# A nanobody against a DUF6565 domain-containing protein

The target is a DUF6565 domain-containing protein from unclassified Bacteroides.

Target sequence: MFAVLVLCACNDSKETYLIDFNSFVEDVKTESPNYTEEDWNAANTKYDKFITIIDEQFSEQLTPEEKMNLSKQKGIYQALKLKNKAKQAKDSIENEIKQRVTETEDMQEGIE

Starting nanobody, numbered sequentially along the chain: EVQLVESGGGLVQAGGSLRLSCVASGIDLDTHFNAWYRQPPGNERDWVATIYDDNTYLADSVKGRFTVSRDNAKNTLYLQMNSLEPEDTATYYCWDYDEDIWGQGTLVTVSS

Structure prediction before any mutation:
Amino acid sequence: MFAVLVLCACNDSKETYLIDFNSFVEDVKTESPNYTEEDWNAANTKYDKFITIIDEQFSEQLTPEEKMNLSKQKGIYQALKLKNKAKQAKDSIENEIKQRVTETEDMQEGIE
Amino acid sequence: EVQLVESGGGLVQAGGSLRLSCVASGIDLDTHFNAWYRQPPGNERDWVATIYDDNTYLADSVKGRFTVSRDNAKNTLYLQMNSLEPEDTATYYCWDYDEDIWGQGTLVTVSS
Repeated sequence: MFAVLVLCACNDSKETYLIDFNSFVEDVKTESPNYTEEDWNAANTKYDKFITIIDEQFSEQLTPEEKMNLSKQKGIYQALKLKNKAKQAKDSIENEIKQRVTETEDMQEGIE
Repeated sequence: EVQLVESGGGLVQAGGSLRLSCVASGIDLDTHFNAWYRQPPGNERDWVATIYDDNTYLADSVKGRFTVSRDNAKNTLYLQMNSLEPEDTATYYCWDYDEDIWGQGTLVTVSS
């Protein structure tokens, strides 16, 4: 009867929220090589929400160690986000090159 | 055992250049997520650059002026800093994600 009440076990404590943020960034590092554009959009939205809530609700409670760990996690995420942007740009360029190669081969076959 | 040692910091005039080195011992950087962070006086430690999976990523604030690289034969991470501005004044740290270790930092002071 109480299986649905597990949804209400979310904890607003600073400690739990920071652990959840760290886990989120780790999941992105591990899984993002397989992310679709939709997965990245969702991840970016979730990241922004984490940062906003930490800034608004917990910033004055952060210890020096927690601030250091936050800085680490922000840097990891920003690098992964840029890795995705670079991958998308590379894939777009490769598709353009592949299309041009195909068009050249079609022209050569047409001449013959 | 596992150690990162930064060097190459110093005092430089605006518009100048510096090259920072981070020599690793006890680990092989080739397979690791490595980053440069900087901590301006009185501020949080901020992400500067990452090298991961044979690619490099730079924070917007340093893009076009800084370059990160790694010499795997020397097990050394580099940060080439050009067109330095007073806002680049900070202690610069290299970081290895996989071992979660920092170097001791090297101070860069950019005077106007």

Every structure and outcome here is computed, with effects judged by comparing modelled interfaces rather than by measurement.

## The CDR1 contact and its surroundings

Q: The nanobody's F33, in CDR1, rests against the target's K29, I76 and A79. What does F33S do?

A: Predicted binding is sharply reduced, and the model cannot place the nanobody reliably. Serine is probably too small and polar to cover the nonpolar surface of I76 and A79.

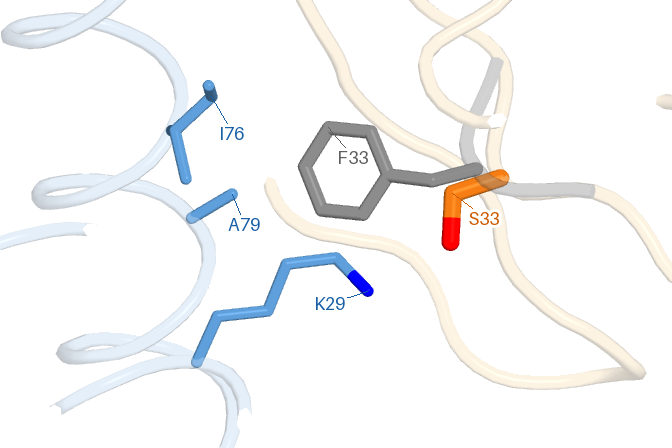
F33S on the parent's pose near K29, I76 and A79, with the old side chain gray, the new one orange and target residues blue. Throughout, dashed lines are the polar contacts of just the one model drawn; the text counts only contacts that most of the models share.

Q: What about F33M with Y57H and D100F? Besides F33, this replaces a CDR2 tyrosine lying on the target's A79, L82 and K83, and a CDR3 aspartate salt-bridged to its K72.

A: The trio is predicted to be strongly deleterious, with no dependable pose. Two rings change and a charge pair disappears, so no single swap can be blamed.

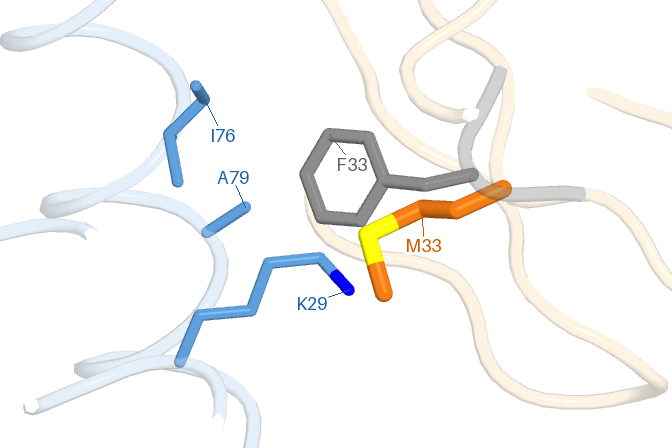
F33M on the parent's pose, with the target's K29, I76 and A79.

Q: The next round combines F33I, T50F and D100W. T50, like F33, touches the target's A79, while D100 pairs with its K72. How does this fare?

A: It is far less likely to bind, by the model, and its placement is uncertain. Crowding near A79, the missing ring at 33 and the lost acid could each contribute.

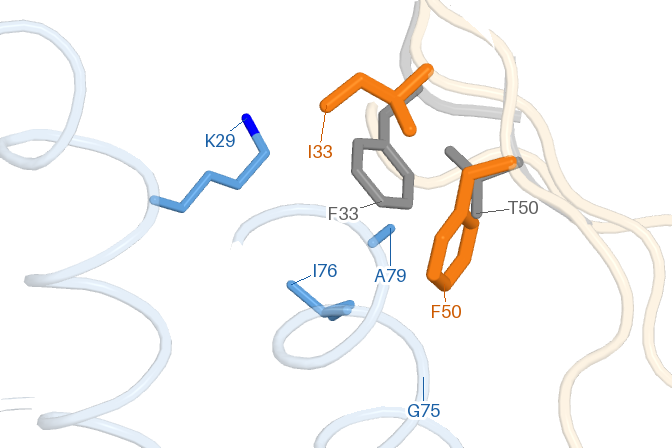
F33I and T50F on the parent's pose, with the target's K29, G75, I76 and A79.

## CDR2 and the CDR3 aromatics

Q: L58 in CDR2 only grazes the target's L82. What happens with L58M?

A: Predicted binding is essentially unchanged, and the parent stays. Methionine makes the same glancing contact, suggesting that this position adds little to the interface.

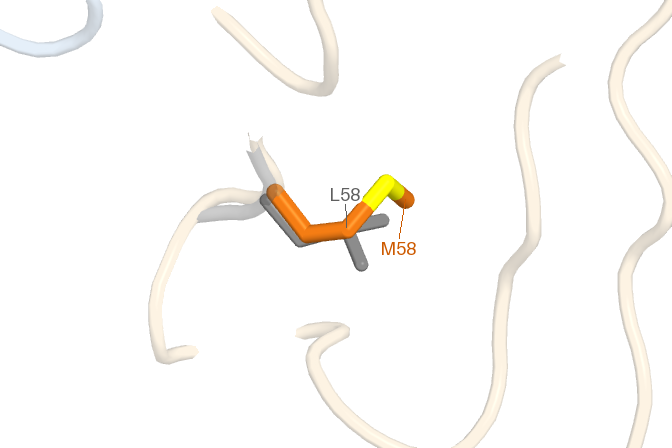
L58M, with no target residue near enough to be drawn.

Q: W95 in CDR3 lies against the target's K72 and I76. What is the effect of W95D?

A: The swap is predicted to be highly deleterious, leaving no trustworthy pose. An acid beside a lysine sounds attractive, but lysine also has a long hydrocarbon stem, and covering it with a ring probably matters more here.

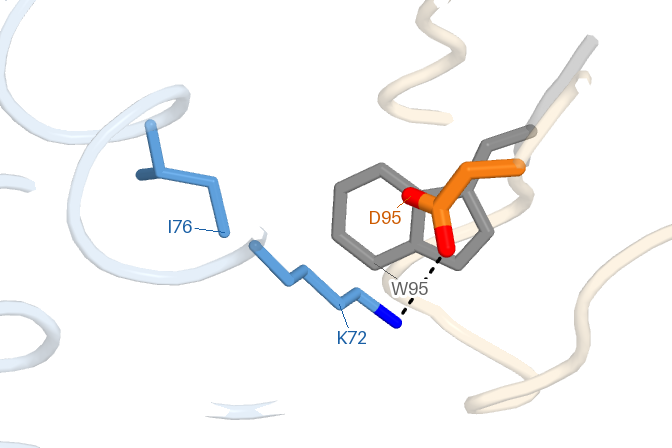
W95D beside the target's K72 and I76.

Q: Y52 in CDR2 just brushes the target's K29 and K83. What does Y52Q do?

A: Predicted binding is reduced. Q52 forms a hydrogen bond to K83, but the nanobody's D53 loses its salt bridge to that lysine. The new bond seems not to make up for the lost pairing and the missing ring.

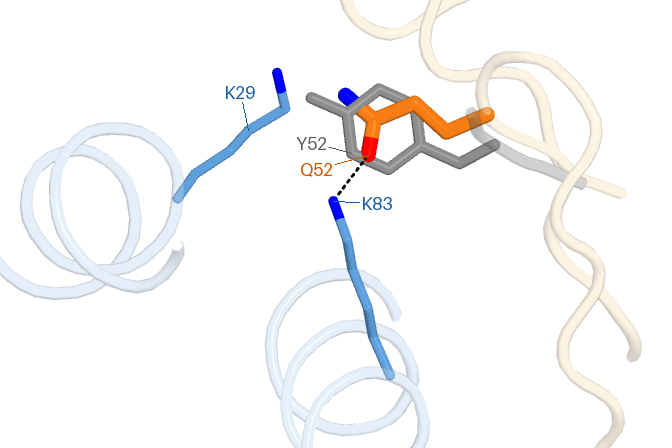
Y52Q with the target's K29 and K83.

Q: How does D53M with W95D and Y97D compare? D53 pairs with the target's K83, and W95 covers its K72 and I76. Y97 hydrogen-bonds to the target's E26 and touches K29 and I76.

A: The model finds this variant much less likely to bind and settles on no clear arrangement. W95D was already damaging alone, and D97 may add repulsion from E26.

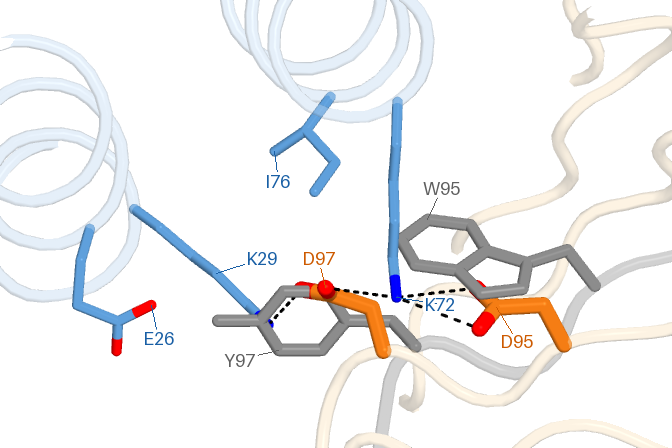
Y97D and W95D with the target's E26, K29, K72 and I76.

Q: Back at Y52, with its faint contact to the target's K29 and K83, what does Y52W do?

A: Predicted binding is improved, and this variant becomes the parent. W52 presses against K29, L80 and K83, while the nanobody's Y37 picks up a contact with the target's S71. The larger ring probably reaches nonpolar surface that neither tyrosine nor glutamine covers well.

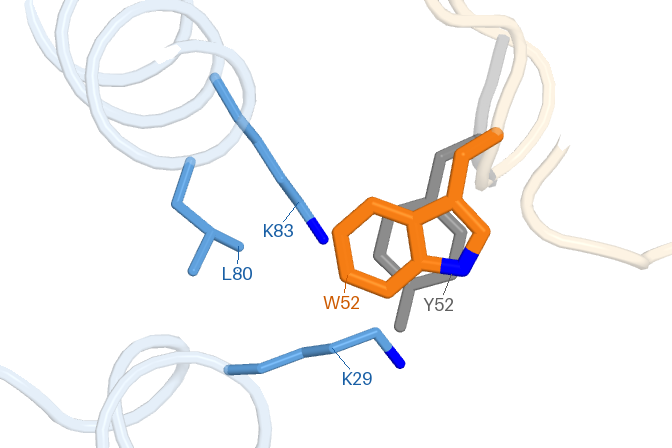
Y52W with the target's K29, L80 and K83.

Q: In this parent, F33 touches the target's I76 and A79, Y97 hydrogen-bonds to E26 and lies along K29 and I76, and D100 pairs with K72. What comes of F33Y, Y97F and D100Y together?

A: Predicted binding falls steeply, and the pose becomes unreliable. The first two swaps merely add or remove a hydroxyl, but the set takes away the groups that bond to both E26 and K72, which may explain the loss.

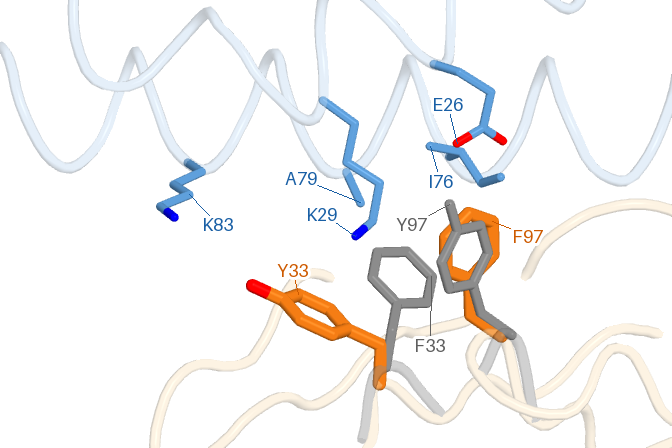
Y97F and F33Y on the parent's pose, with the target's E26, K29, I76, A79 and K83.

Q: What about L58I, W95Y and Y97K? L58 skims the target's L82, W95 covers its K72 and I76, and Y97 contacts its E26, K29 and I76.

A: The combination is predicted to be beneficial, and all three swaps join W52 in the new parent. K97 forms a salt bridge with E26 while still touching K29 and I76. Y95 keeps only the K72 contact, I58 remains marginal, and the nanobody's Y37 loses its contact with S71. The new charge pair is a plausible source of the gain, though this round cannot separate the swaps.

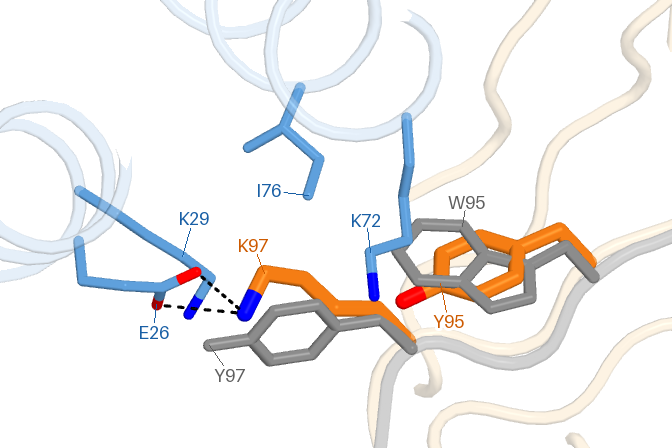
Y97K and W95Y with the target's E26, K29, K72 and I76.

## Around the target's L82 and K72

Q: The nanobody's Y57 now sits against the target's L82 and K83. How does Y57D fare?

A: It is far less likely to bind, by the model, which finds no convincing placement. Aspartate could in principle attract K83, but it probably leaves L82 without a nonpolar partner.

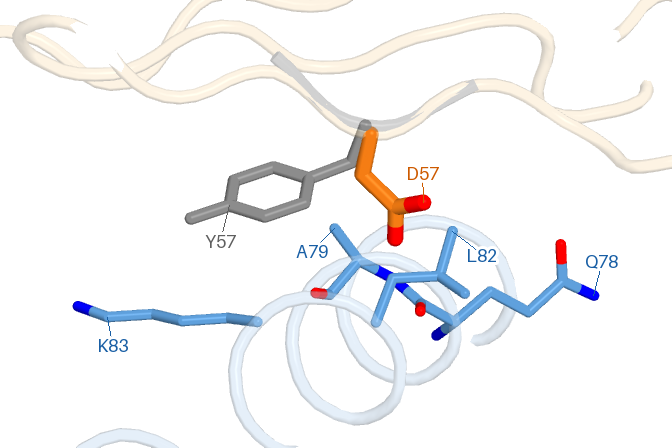
Y57D on the parent's pose, with the target's Q78, A79, L82 and K83.

Q: Y95 leans on the target's K72. What does Y95I do?

A: Predicted binding is greatly reduced, and the pose is uncertain. Tryptophan and tyrosine both work here, whereas aspartate and isoleucine do not. The position therefore seems to need a broad aromatic face, beyond simple hydrophobicity.

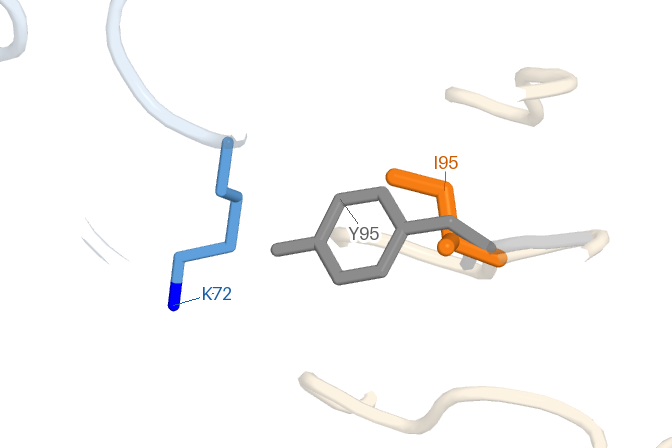
Y95I on the parent's pose, beside the target's K72.

Q: D100 makes a salt bridge with that same target lysine. What happens with D100S?

A: This swap is predicted to be severely deleterious, and the model no longer docks the nanobody with confidence. Serine is small and polar but uncharged, so the negative charge is probably what counts. That may also help explain the earlier combinations that replaced D100.

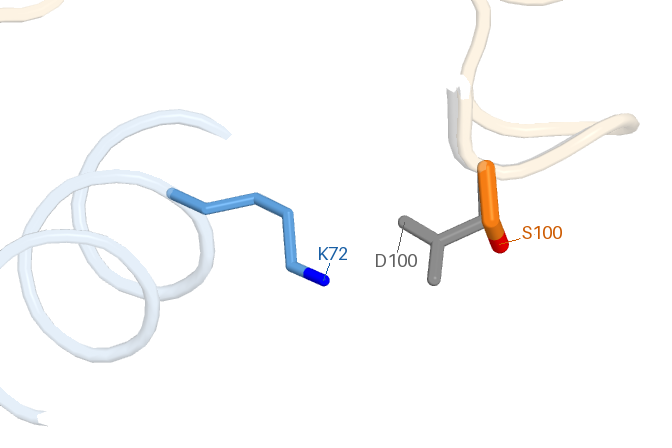
D100S on the parent's pose, beside the target's K72.

## Across the three loops

Q: F33 touches the target's I76 and A79, Y95 touches its K72, and D53 no longer has a consistent partner. What do F33L, D53N and Y95L do together?

A: Predicted binding drops a long way, with no reliable complex. Two rings give way to leucines. Given the isoleucine result, the swap at 95 is a reasonable suspect, though it is not isolated.

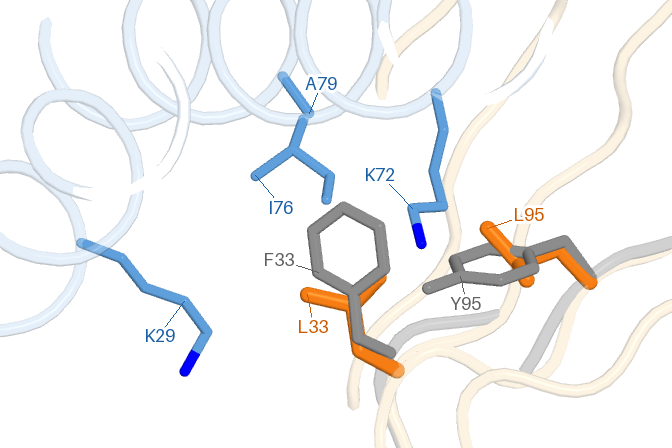
F33L and Y95L on the parent's pose, with the target's K29, K72, I76 and A79.

Q: And if F33L and D53N come with D100P, which replaces the partner of the target's K72?

A: This variant is also much less likely to bind, by the model, and its pose is unresolved. Proline removes the charge and may distort CDR3. That could be enough, so the round says little about L33 or N53.

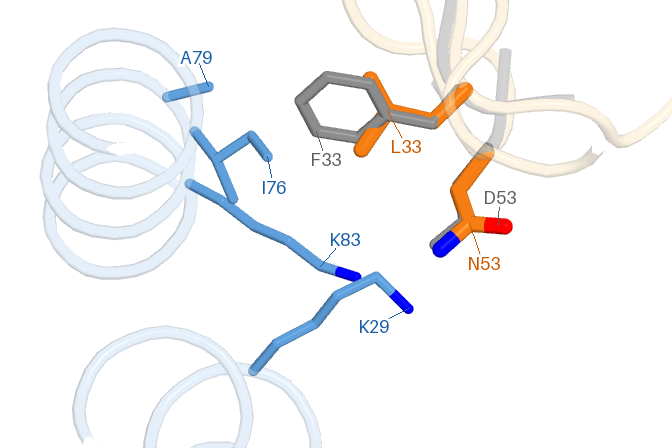
F33L and D53N on the parent's pose, with the target's K29, I76, A79 and K83.

Q: What about F33M, Y57L and Y95N? The old side chains cover the target's I76 and A79, its L82 and K83, and its K72, respectively.

A: The set is predicted to be strongly deleterious, without a credible pose. Removing three rings at once probably strips away too much contact surface.

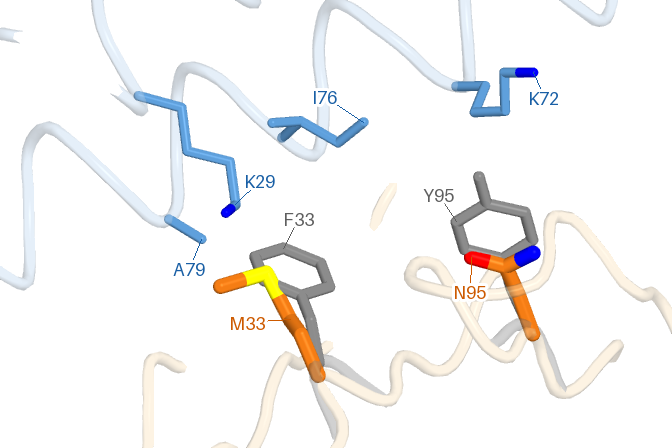
F33M and Y95N on the parent's pose, with the target's K29, K72, I76 and A79.

## Beside the target's E26 and K83

Q: The nanobody's K97 pairs with the target's E26 and lies along its K29 and I76. What does K97E do?

A: Predicted binding is heavily reduced. E97 keeps the I76 contact and forms a salt bridge with K29, but it also sits close to the negatively charged E26. That repulsion and the lost E26 pairing apparently outweigh the new bridge.

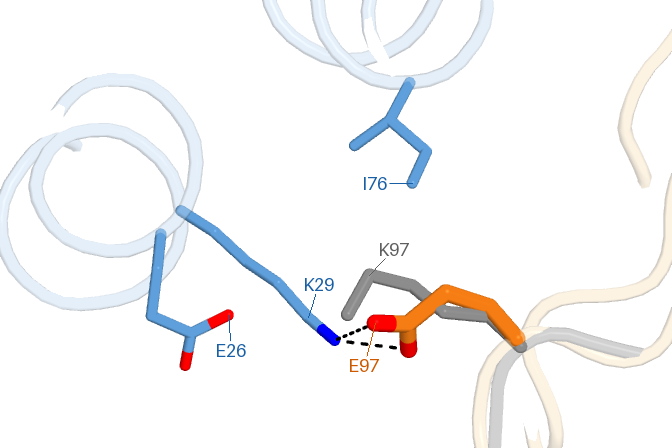
K97E with the target's E26, K29 and I76.

Q: Y57 rests on the target's L82 and K83. What is the effect of Y57E?

A: The variant is far less likely to bind, by the model. E57 touches A79, L82 and K83 and hydrogen-bonds to the K83 backbone, but the pose shifts. The nanobody's F33 loses its contact with A79, and W52 loses K29. As with aspartate, an acid seems a poor substitute for a ring on this surface.

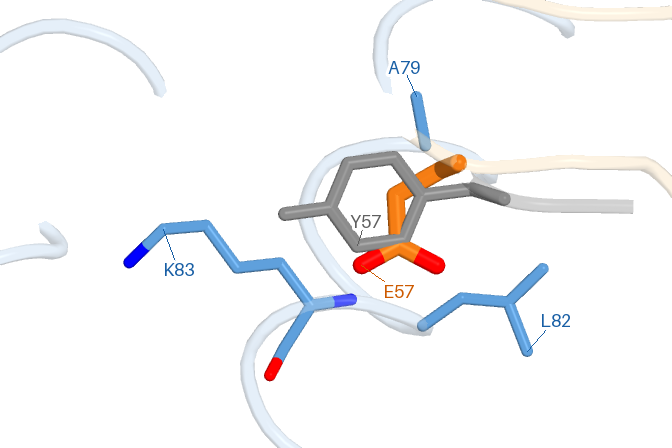
Y57E with the target's A79, L82 and K83.

## What this target wants

The best design carries Y52W, L58I, W95Y and Y97K. Its predicted binding is greatly improved over the start, and its interface is modelled with confidence.

Final sequence: EVQLVESGGGLVQAGGSLRLSCVASGIDLDTHFNAWYRQPPGNERDWVATIWDDNTYIADSVKGRFTVSRDNAKNTLYLQMNSLEPEDTATYYCYDKDEDIWGQGTLVTVSS

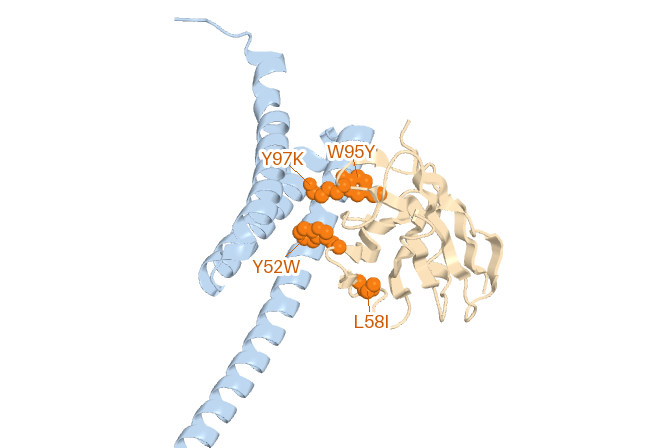
The final complex, with the target pale blue, the nanobody pale orange and the side chains that differ from the start as orange spheres.

The predictions favor aromatic side chains laid over the target's helices. The nanobody's F33 covers I76 and A79, W52 reaches K29, L80 and K83, Y57 covers L82 and K83, and Y95 lies on K72. They also favor two charge pairs, the nanobody's D100 with K72 and its K97 with E26. Position 58 appears tolerant of similar nonpolar residues.

The framework supplies much of the remaining contact. Its Y37, E44, R45, W47 and W102 meet the target between K67 and L82, though none was varied. T50 in CDR2 touches A79 and was never changed alone.

The predictions argue against giving up the rings at 33, 52, 57 and 95, removing the charge at 100, or placing an acid at 97. Although this surface is rich in lysine, every acid introduced alone lowered predicted binding. Several of those lysines seem to serve as surfaces for a ring to lie on.